The target was an RNase III domain-containing protein from an unclassified Pseudogymnoascus fungus. Its site was a mostly helical surface, where aliphatic and aromatic side chains lay among several charged ones.

Target sequence: MEGQSDVERTIKYHFTNPQLLAEAFEAAGVSELHKGGNKRLALVGDALIRLAILDGWFPSGASTEEGSNLVSNQASNNALKDVVERDNLVKFVVKNPCEKGRPQRTTLASTTEAIVGAVWYDCGKDFGTIQNVVDNLHISQ

Starting binder sequence: GKKKKKKDDDDDDDLFEDLDEEELEETFLEMVKYIIDRAEKKGLGDDDAFVLLKLIFGDNGNLYKYMKELMEEEIKKRKKKKS

Computed backbone of the complex, before any changes:
């Protein structure tokens, strides 16, 4: 797909199935095959990002409130969309034809989540790889 | 989840998706196992694993309910093996 090498450079991960990465950039309503677009990848990726963020919190023995604040700050829609914008990946998002102008903030946030979800399936469900990708996206930092 | 008749939701979507419901279920079970293992390695208990689960999934009510059931079942399974 267009932009694959840009994404791979950003996250320091090489996709063996580039179709997964292409799916990650699809907004809802774009694909006949995935009518929700990247929704399934984003669902998985959201969980993985939160887990990666909270893995460091776990050893600290910090309160539930601190864990909740960490997720709210680091995995917010704004934080996740900033990843796509900061690394110049917005132009690779395949928008719904009815969506005018720039992709919506939630679409950009879902793209970040879906990239992580795509890595999960491409790498064979390895949590170590996910932690490295999340670190390279600067989500948990 | 099924909202009406089973036949309306199953056939066409499953045939055309790389990531089917079965794959999602496998992934979620792997996450449950990972959370339990991480809590155990850190000297924490089942209650702490459920807190982590809520922090990850709590915003998605139906998924959270499903994940809680998966975690309860996995913990029960592990206690049987240790007895």
């Amino acid at each position: 797909m267009e932009g694959q090498s840009d994404v791979e450079r950003t996250i320091k991960y090489h996709f063996t199935n580039p179709q997964l990465l292409a799916e990650a950039f699809e907004a809802a309503g774009v694909s006949e095959l995935h009518k929700g677009g990247n929704k399934r990848l984003a669902l998985v990726g959201d969980a993985l990002i939160r887990l990666a963020i909270l893995d460091g919190w776990f050893p600290s023995g910090a309160s539930t409130e601190e864990g909740s604040n960490l997720v709210s700050n680091q995995a917010s829609n704004n934080a996740l969309k900033d990843v796509v914008e900061r690394d110049n990946l917005v132009k690779f998002v395949v928008k719904n034809p009815c969506e005018k102008g720039r992709p919506q903030r939630t679409t950009l946030a879902s793209t970040t989540e879906a990239i992580v979800g795509a890595v999960w399936y491409d790498c064979g469900k390895d949590f170590g790889t996910i932690q490295n990708v999340v670190d390279n996206l600067h989500i948990s930092q | 989840g099924k909202k009406k008749k089973k036949k309306d939701d199953d056939d066409d979507d499953d045939l055309f998706e790389d990531l089917d419901e079965e794959e999602l279920e496998e992934t979620f079970l792997e996450m449950v196992k990972y959370i339990i293992d991480r809590a155990e390695k850190k000297g924490l208990g089942d209650d702490d694993a459920f807190v982590l689960l809520k922090l990850i999934f709590g915003d998605n009510g139906n998924l959270y309910k499903y994940m809680k059931e998966l975690m309860e079942e996995e913990i029960k399974k592990r206690k049987k093996k240790k007895s």

The binder's first helix ran from target Trp120 and Tyr121, past target Leu51, to target Phe58 and Pro59. Its second helix lay against target Ala47, Arg50, Leu54 and their neighbours. All structures and binding outcomes described here were computed, and none was checked by experiment. Each step altered the best design so far, called the incumbent. Residues belong to the binder unless assigned to the target.

## Step 1: Positions 19, 21 and 24

The substitutions under evaluation were Leu19 to Ile, Glu21 to Leu and Leu24 to Lys, and the result was predicted to bind far more loosely than the starting design. Leu24, in the first helix, had rested against target Arg40, which the other two only grazed. The variant could not be placed reliably on the target. Lysine beside arginine may have caused repulsion, but its effect was not isolated.

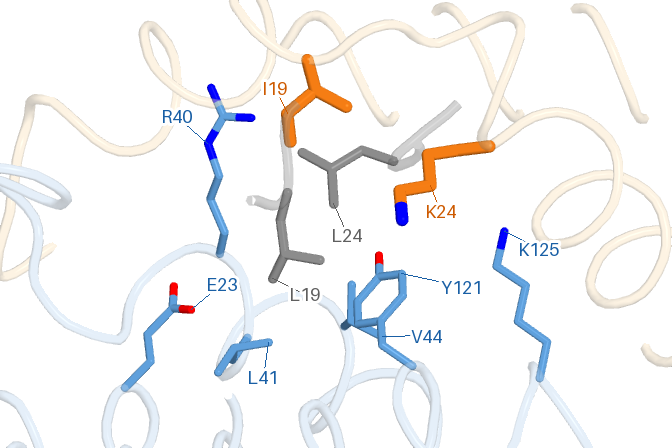
Leu19 to Ile and Leu24 to Lys are overlaid on the earlier pose, with old side chains gray, new ones orange and target residues, including Arg40 and Val44, blue. The close-ups each come from a single predicted structure, whose polar contacts are dashed; some don't hold up in repeat predictions, and the text doesn't count them.

## Step 2: Position 55

Carrying Leu55 to Thr, the binder was expected to attach less firmly than the incumbent. From the second helix, leucine had reached target Leu54, Trp57, Gly67 and Ser68. Threonine kept only target Leu54 and Gly67, suggesting that a shorter, more polar side chain filled this patch poorly.

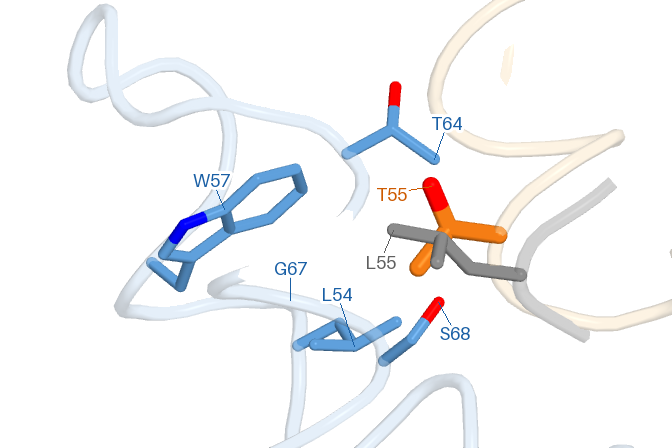
Leu55 to Thr is shown beside target Leu54, Trp57, Gly67 and Ser68.

## Step 3: Positions 19, 24 and 57

Leu19 to Trp, Leu24 to Asn and Phe57 to Asn yielded a far weaker predicted grip. No dependable bound arrangement emerged. Leu24 had leaned on target Arg40 and Phe57 on target Ala47, so the polar asparagines plausibly removed useful packing, although the bulky tryptophan in the loop could also have contributed.

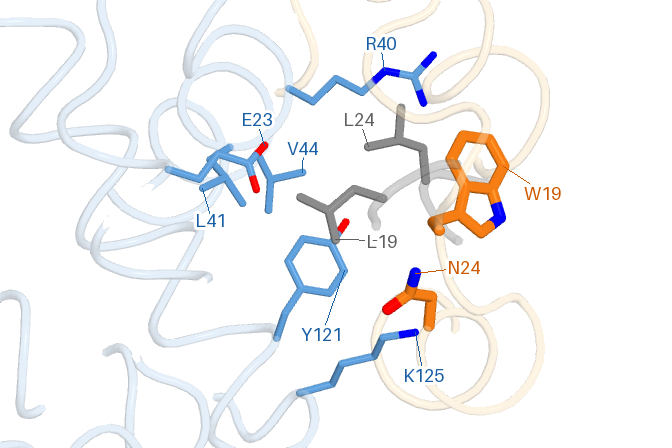
Leu19 to Trp and Leu24 to Asn are overlaid on the earlier pose near target Arg40 and Val44.

## Step 4: Positions 26, 38 and 55

After Glu26 to Leu, Arg38 to Lys and Leu55 to Pro, predicted affinity was greatly reduced. In the first helix, Glu26 had formed a salt bridge with target Lys125, and Arg38 another with target Asp55. Leucine cannot make such a bridge, and proline tends to disrupt helices, but the variant's placement was too uncertain to show what had mattered.

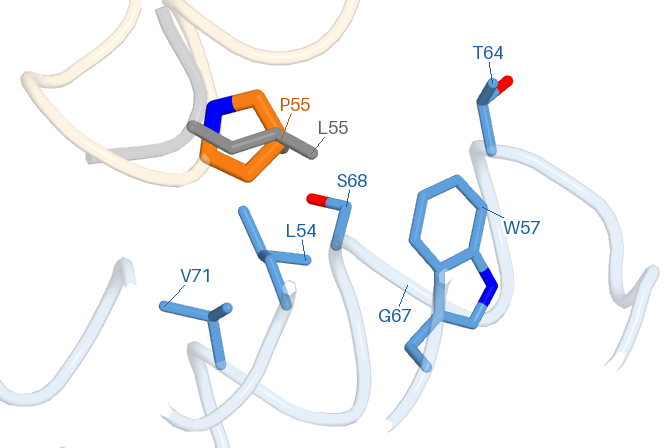
Leu55 to Pro is shown near target Leu54, Trp57 and Ser68.

## Step 5: Position 55

Leu55 to Pro was next evaluated alone, and it gave a far looser predicted binder than the incumbent. Proline touched target Leu54 and Ser68 and made a backbone hydrogen bond to target Arg50, but lost target Trp57 and Gly67. Ala39 and Leu44 also left target Phe58, and Asp59 lost its salt bridge to target Arg50. Lacking an amide hydrogen, proline probably disturbed the helix, and it could have sufficed to cause the result of step 4.

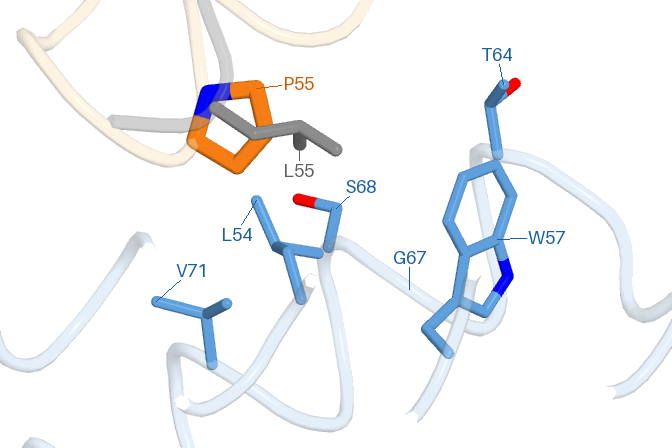
Leu55 to Pro is shown with target Leu54, Trp57, Gly67 and Ser68.

## Step 6: Position 14

With Asp14 to Phe, the binder was predicted to attach about as firmly as before. Neither side chain made lasting contact with the target from this loop position, which probably explained the indifference to so large a chemical change. The incumbent was retained.

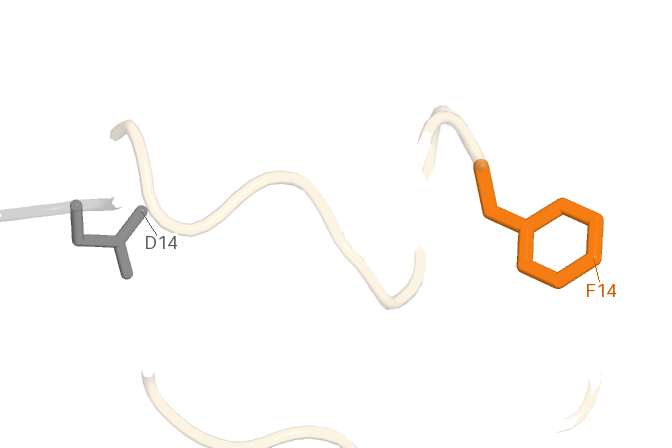
Asp14 to Phe is shown with the old binder overlaid on the new pose and no target residue nearby.

## Step 7: Position 52

Leu52 to Ala yielded a binder modelled to grip less firmly. In the second helix, leucine had spanned target Leu54 and Phe58, whereas alanine reached only the latter. New contacts from Ile35 to target Leu51 and from Ile56 to target Leu54 apparently did not replace the missing hydrophobic bulk.

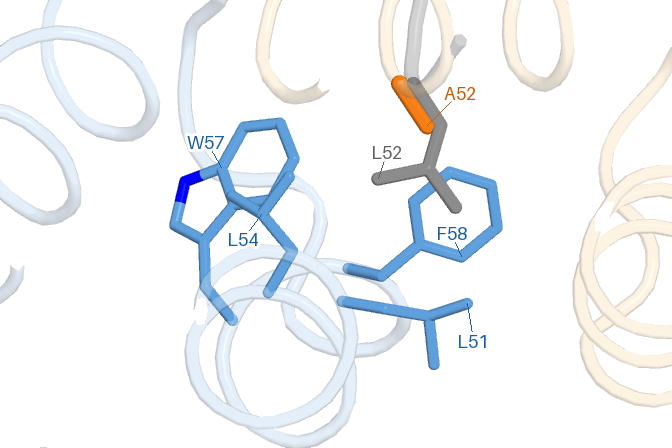
Leu52 to Ala is shown against target Leu51, Leu54 and Phe58.

## Step 8: Positions 16, 21 and 51

Following Phe16 to His, Glu21 to Arg and Val51 to Phe, computed affinity fell sharply. Loop position 16 lost its packing against target Leu33, and position 21 its faint contact with target Arg40. In the second helix, Phe51 pressed against target Trp57 and Thr64, which valine had only brushed, while the bridge from Asp59 to target Arg50 disappeared. No single substitution could be blamed, but added local packing had not ensured a better design.

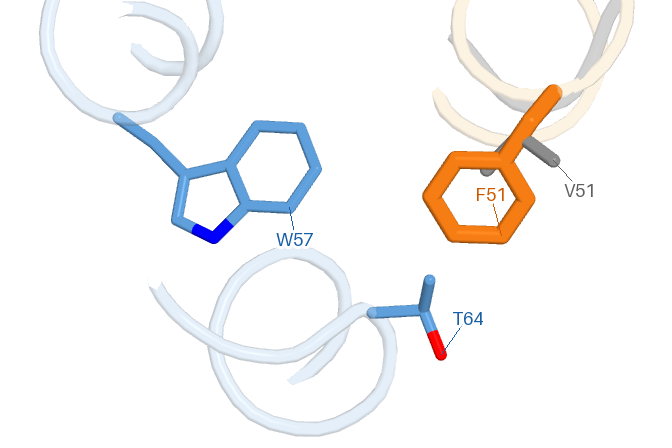
Val51 to Phe is shown beside target Trp57 and Thr64.

## Step 9: Position 56

The substitution examined was Ile56 to Leu, and the predicted binding was far looser. This second-helix residue kept target Arg50 and Leu51 but exchanged target Ala47 for Leu54. Leu55 lost target Gly67, and Asp59 its bridge to target Arg50. Because the two side chains are isomers, shape was the likely cause: isoleucine branches at the beta carbon, leucine one carbon farther out.

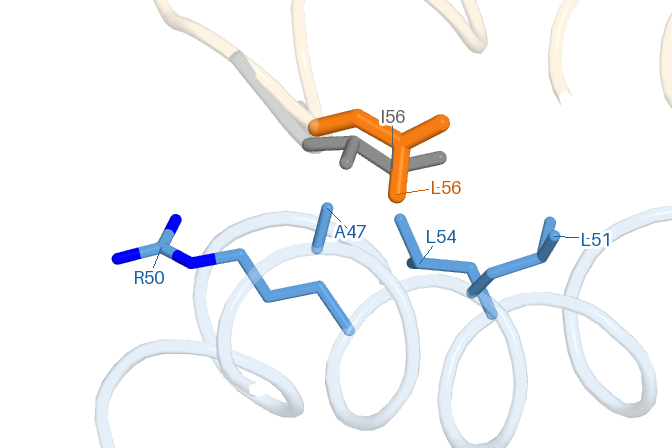
Ile56 to Leu is shown among target Ala47, Arg50, Leu51 and Leu54.

## Step 10: Positions 21, 55 and 56

Carrying Glu21 to Gly, Leu55 to Met and Ile56 to Tyr, the binder was expected to attach far less firmly. There was no trustworthy model of its contacts. Tyrosine may have been too large for the space beside target Ala47, Arg50 and Leu51, though altered packing at position 55 or a flexible glycine in the first helix could have shared responsibility.

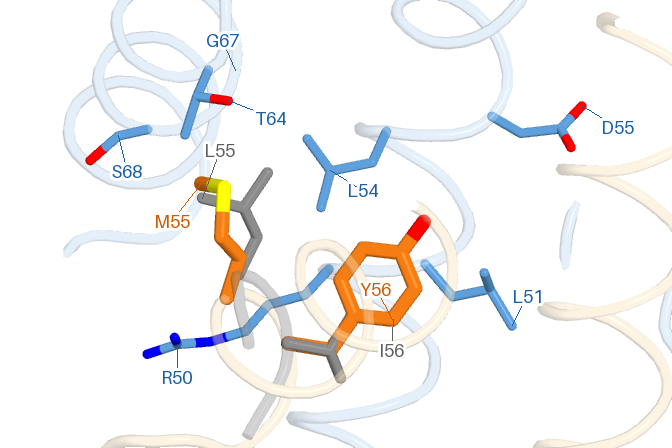
Leu55 to Met and Ile56 to Tyr are overlaid on the earlier pose near target Arg50, Leu51 and Leu54.

## Step 11: Positions 21, 24 and 42

Glu21 to Lys, Leu24 to Phe and Lys42 to Arg yielded about the same predicted grip. Lys21 made no stable contact, Phe24 reached target Val44 as well as Arg40, and Arg42 stayed against target Pro59. Leu15 gained target Lys39 and Leu43, but Glu23 lost its packing against target Tyr121, Phe28 left target Leu43, and Asp59 parted from target Arg50. Gains and losses may have cancelled, and the incumbent stayed.

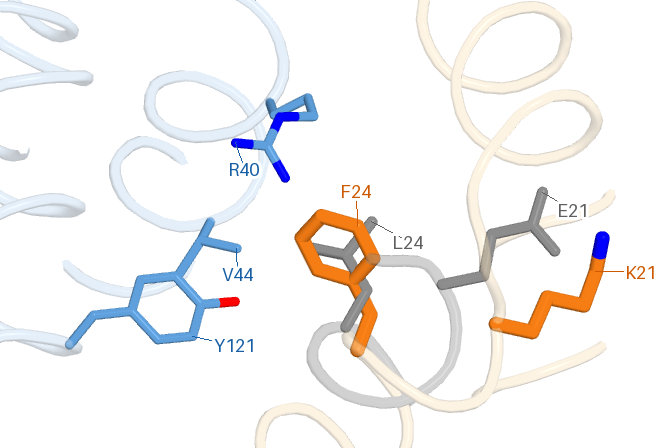
Leu24 to Phe and Glu21 to Lys are shown with target Arg40, Val44 and Tyr121.

## Step 12: Positions 20, 44 and 55

After Asp20 to Asn, Leu44 to Ala and Leu55 to Ala, predicted affinity was much lower. Asp20 had scarcely met target Arg40, but Leu44 had lain against target Phe58, and Leu55 against the patch around target Trp57. Trimming both leucines probably removed too much nonpolar surface, although the complex was too uncertain to confirm this.

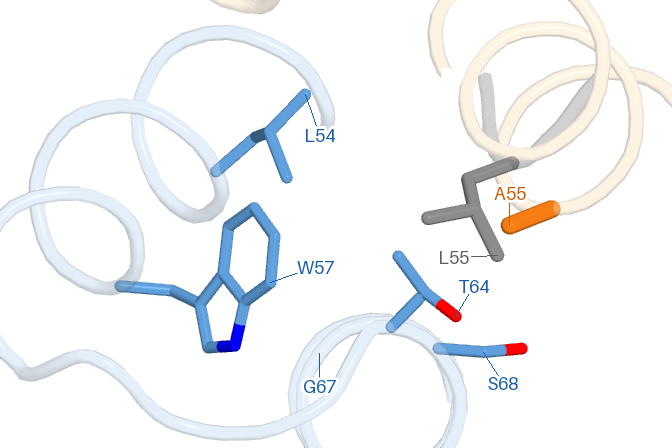
Leu55 to Ala is shown near target Leu54, Trp57 and Gly67.

## Step 13: Positions 14, 26 and 56

Asp14 to Phe, Glu26 to Asp and Ile56 to Val were evaluated together, and the result was a tighter predicted binder. Phe14 still had no steady partner, and the shorter Asp26 gave up the salt bridge to target Lys125. Val56 retained target Ala47, Arg50 and Leu51, while Met31 and Ile35 both gained target Leu51.

Valine, smaller than isoleucine but still beta-branched, may have let the helices settle closer to the target. However, only Phe14 had been tried alone, with little effect, so the credit could not be assigned. All three substitutions passed into the new incumbent.

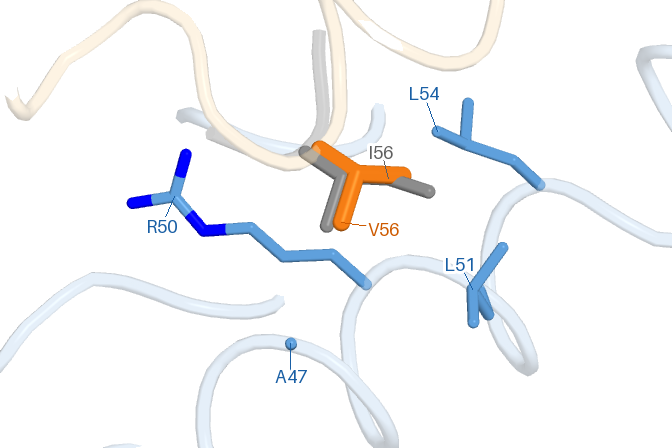
Ile56 to Val is shown among target Ala47, Arg50, Leu51 and Leu54.

## Step 14: Positions 12, 38 and 50

Bearing Asp12 to Leu, Arg38 to Lys and Phe50 to Ile, the binder was predicted to attach with roughly equal firmness. Positions 12 and 50 had no persistent target contacts before or after. Lys38 preserved the bridge to target Asp55 and the packing against target Phe58, suggesting that either long, positive side chain could serve. None of these substitutions was kept.

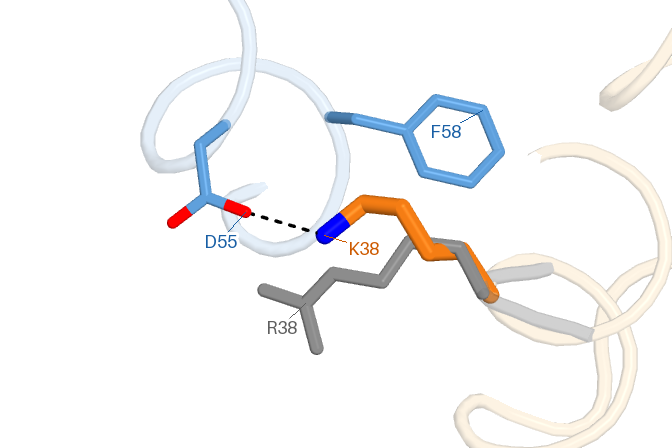
Arg38 to Lys is shown beside target Asp55 and Phe58.

## Step 15: Position 44

Leu44 to Tyr yielded a binder predicted to grip more firmly than the incumbent. From the loop between the first two helices, leucine had touched only target Phe58. Tyrosine lay against target Phe58 and Pro59 and hydrogen-bonded to their backbone, while Lys42 gained a hydrogen bond to the backbone of target Pro59. A ring bearing a hydroxyl seemed well suited to this helix end, where nonpolar surface adjoined accessible backbone. Tyr44 was carried forward.

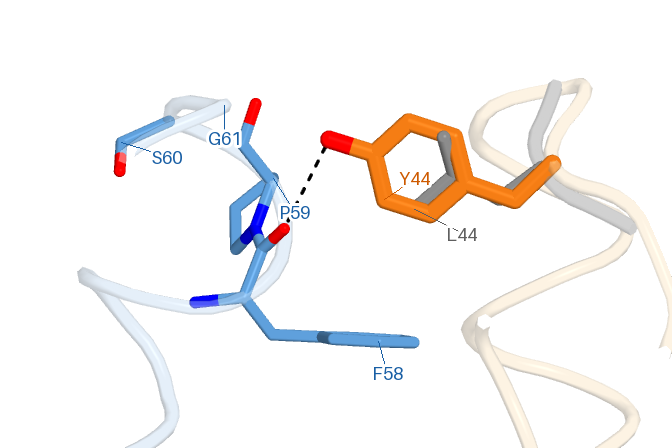
Leu44 to Tyr is shown with target Phe58, Pro59, Ser60 and Gly61.

## Step 16: Positions 19, 52 and 58

After Leu19 to Met, Leu52 to Tyr and Gly58 to Glu, computed affinity was essentially unchanged. Met19 added a backbone hydrogen bond to target Arg40 and contact with target Tyr121, while Glu58 found no steady partner. Tyr52 kept leucine's packing against target Leu51, Leu54 and Phe58 and hydrogen-bonded to the backbone of target Leu51, but Leu55 lost a backbone hydrogen bond to target Arg50. The added contacts brought no evident benefit, and the incumbent remained.

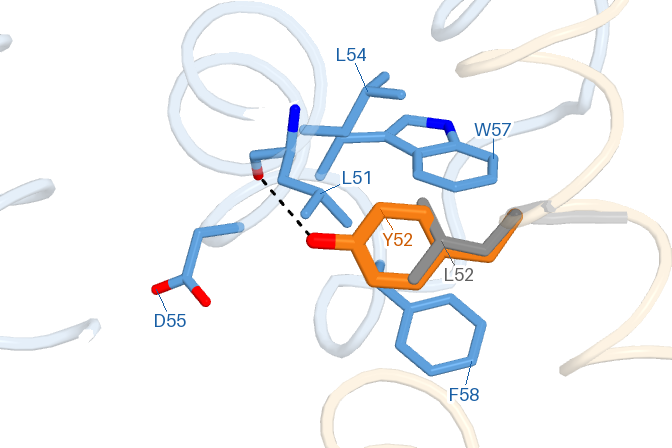
Leu52 to Tyr is shown against target Leu51, Leu54 and Phe58.

## Step 17: Position 76

The substitution tested was Lys76 to Ala, and the variant was modelled as about as tight a binder as the incumbent. This third-helix position lay outside the interface in both. The backbone hydrogen bond from Leu55 to target Arg50 disappeared without apparent cost, and the alanine was not adopted.

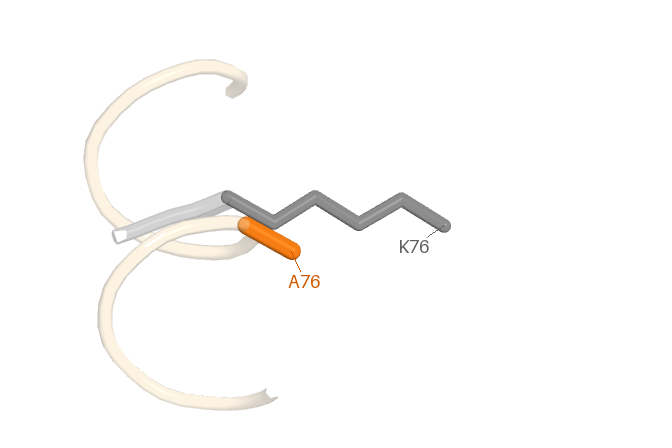
Lys76 to Ala is shown with no target residue close enough to draw.

## Step 18: Positions 27, 30 and 82

Carrying Thr27 to Asp, Glu30 to Lys and Lys82 to Arg, the binder was expected to attach less firmly. In the first helix, Asp27 kept the hydrogen bonds to target Trp120 and Tyr121 and gained a bridge to target Lys125, but its packing moved from target Val44 and Trp120 to Tyr121. Lys30 kept target Trp120 and added target Lys125 and Phe127, while position 82 stayed out of contact. A carboxylate on a partly nonpolar surface, or one lysine beside another, may have outweighed the new bridge.

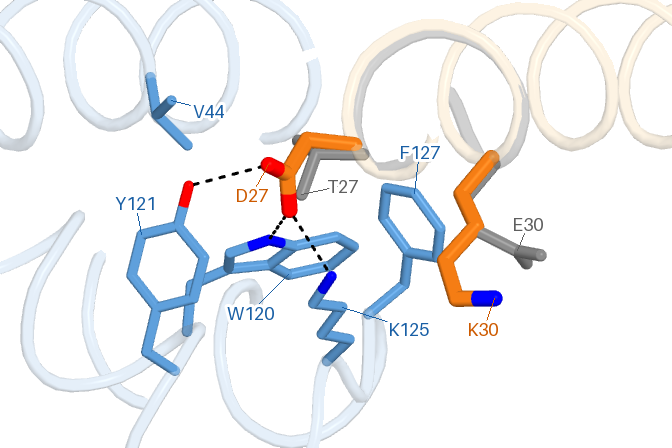
Thr27 to Asp and Glu30 to Lys are shown near target Val44, Trp120, Tyr121 and Lys125.

## Step 19: Positions 27, 34 and 38

Thr27 to Asp, Tyr34 to Val and Arg38 to Lys yielded a far weaker predicted grip. Asp27 again bridged to target Lys125, Val34 still touched target Leu51 and Phe127, and Lys38 kept target Asp55 while trading target Phe58 for Phe127. The whole binder shifted, however, and Met31 lost target Leu51 and Phe127. Since Lys38 had been tolerated in step 14, the charge at position 27 and the missing ring at position 34 were the likelier causes.

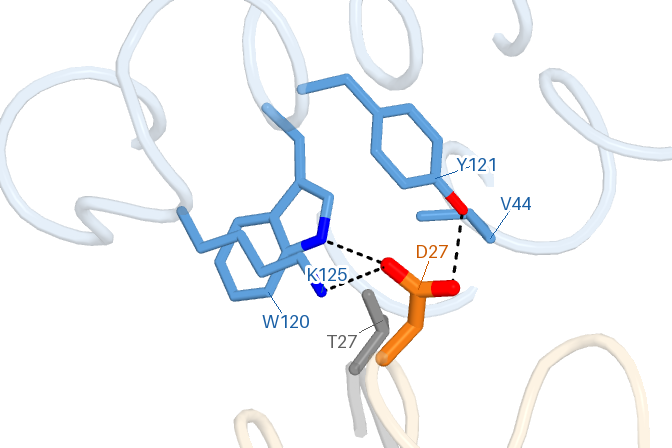
Thr27 to Asp is shown with target Val44, Trp120, Tyr121 and Lys125.

## The resulting design

The best design came from step 15 and was predicted to bind more tightly than the start, through a confidently modelled interface. It carried Asp14 to Phe, Glu26 to Asp, Leu44 to Tyr and Ile56 to Val.

Final binder sequence: GKKKKKKDDDDDDFLFEDLDEEELEDTFLEMVKYIIDRAEKKGYGDDDAFVLLKLVFGDNGNLYKYMKELMEEEIKKRKKKKS

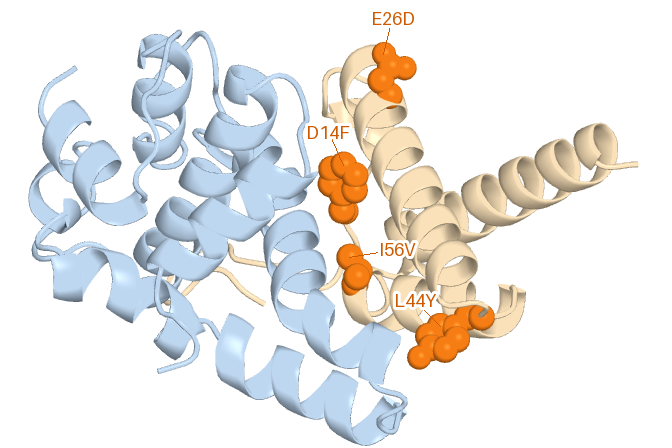
The final complex is shown with the target pale blue, the binder pale orange and the side chains that differ from the start as orange spheres.

The predictions favored a hydrophobic centre, with Met31, Tyr34 and Ile35 around target Leu51 and a closely fitted second helix alongside. That helix did best with a large side chain at position 52, leucine at 55 and a beta-branched residue at 56, valine in the best design. Toward the edges, they favored tyrosine at 44 against target Phe58 and Pro59, and accepted arginine or lysine at 38 opposite target Asp55. On the less direct evidence of combined substitutions, they also favored keeping threonine at 27 beside target Trp120 and Tyr121, and a nonpolar residue at 24.

The predictions argued against alanine at 52, threonine or proline at 55 and leucine at 56, and more tentatively against aspartate at 27. Single substitutions away from the interface made little difference, and new contacts offered no assurance of tighter predicted binding when the central packing was disturbed.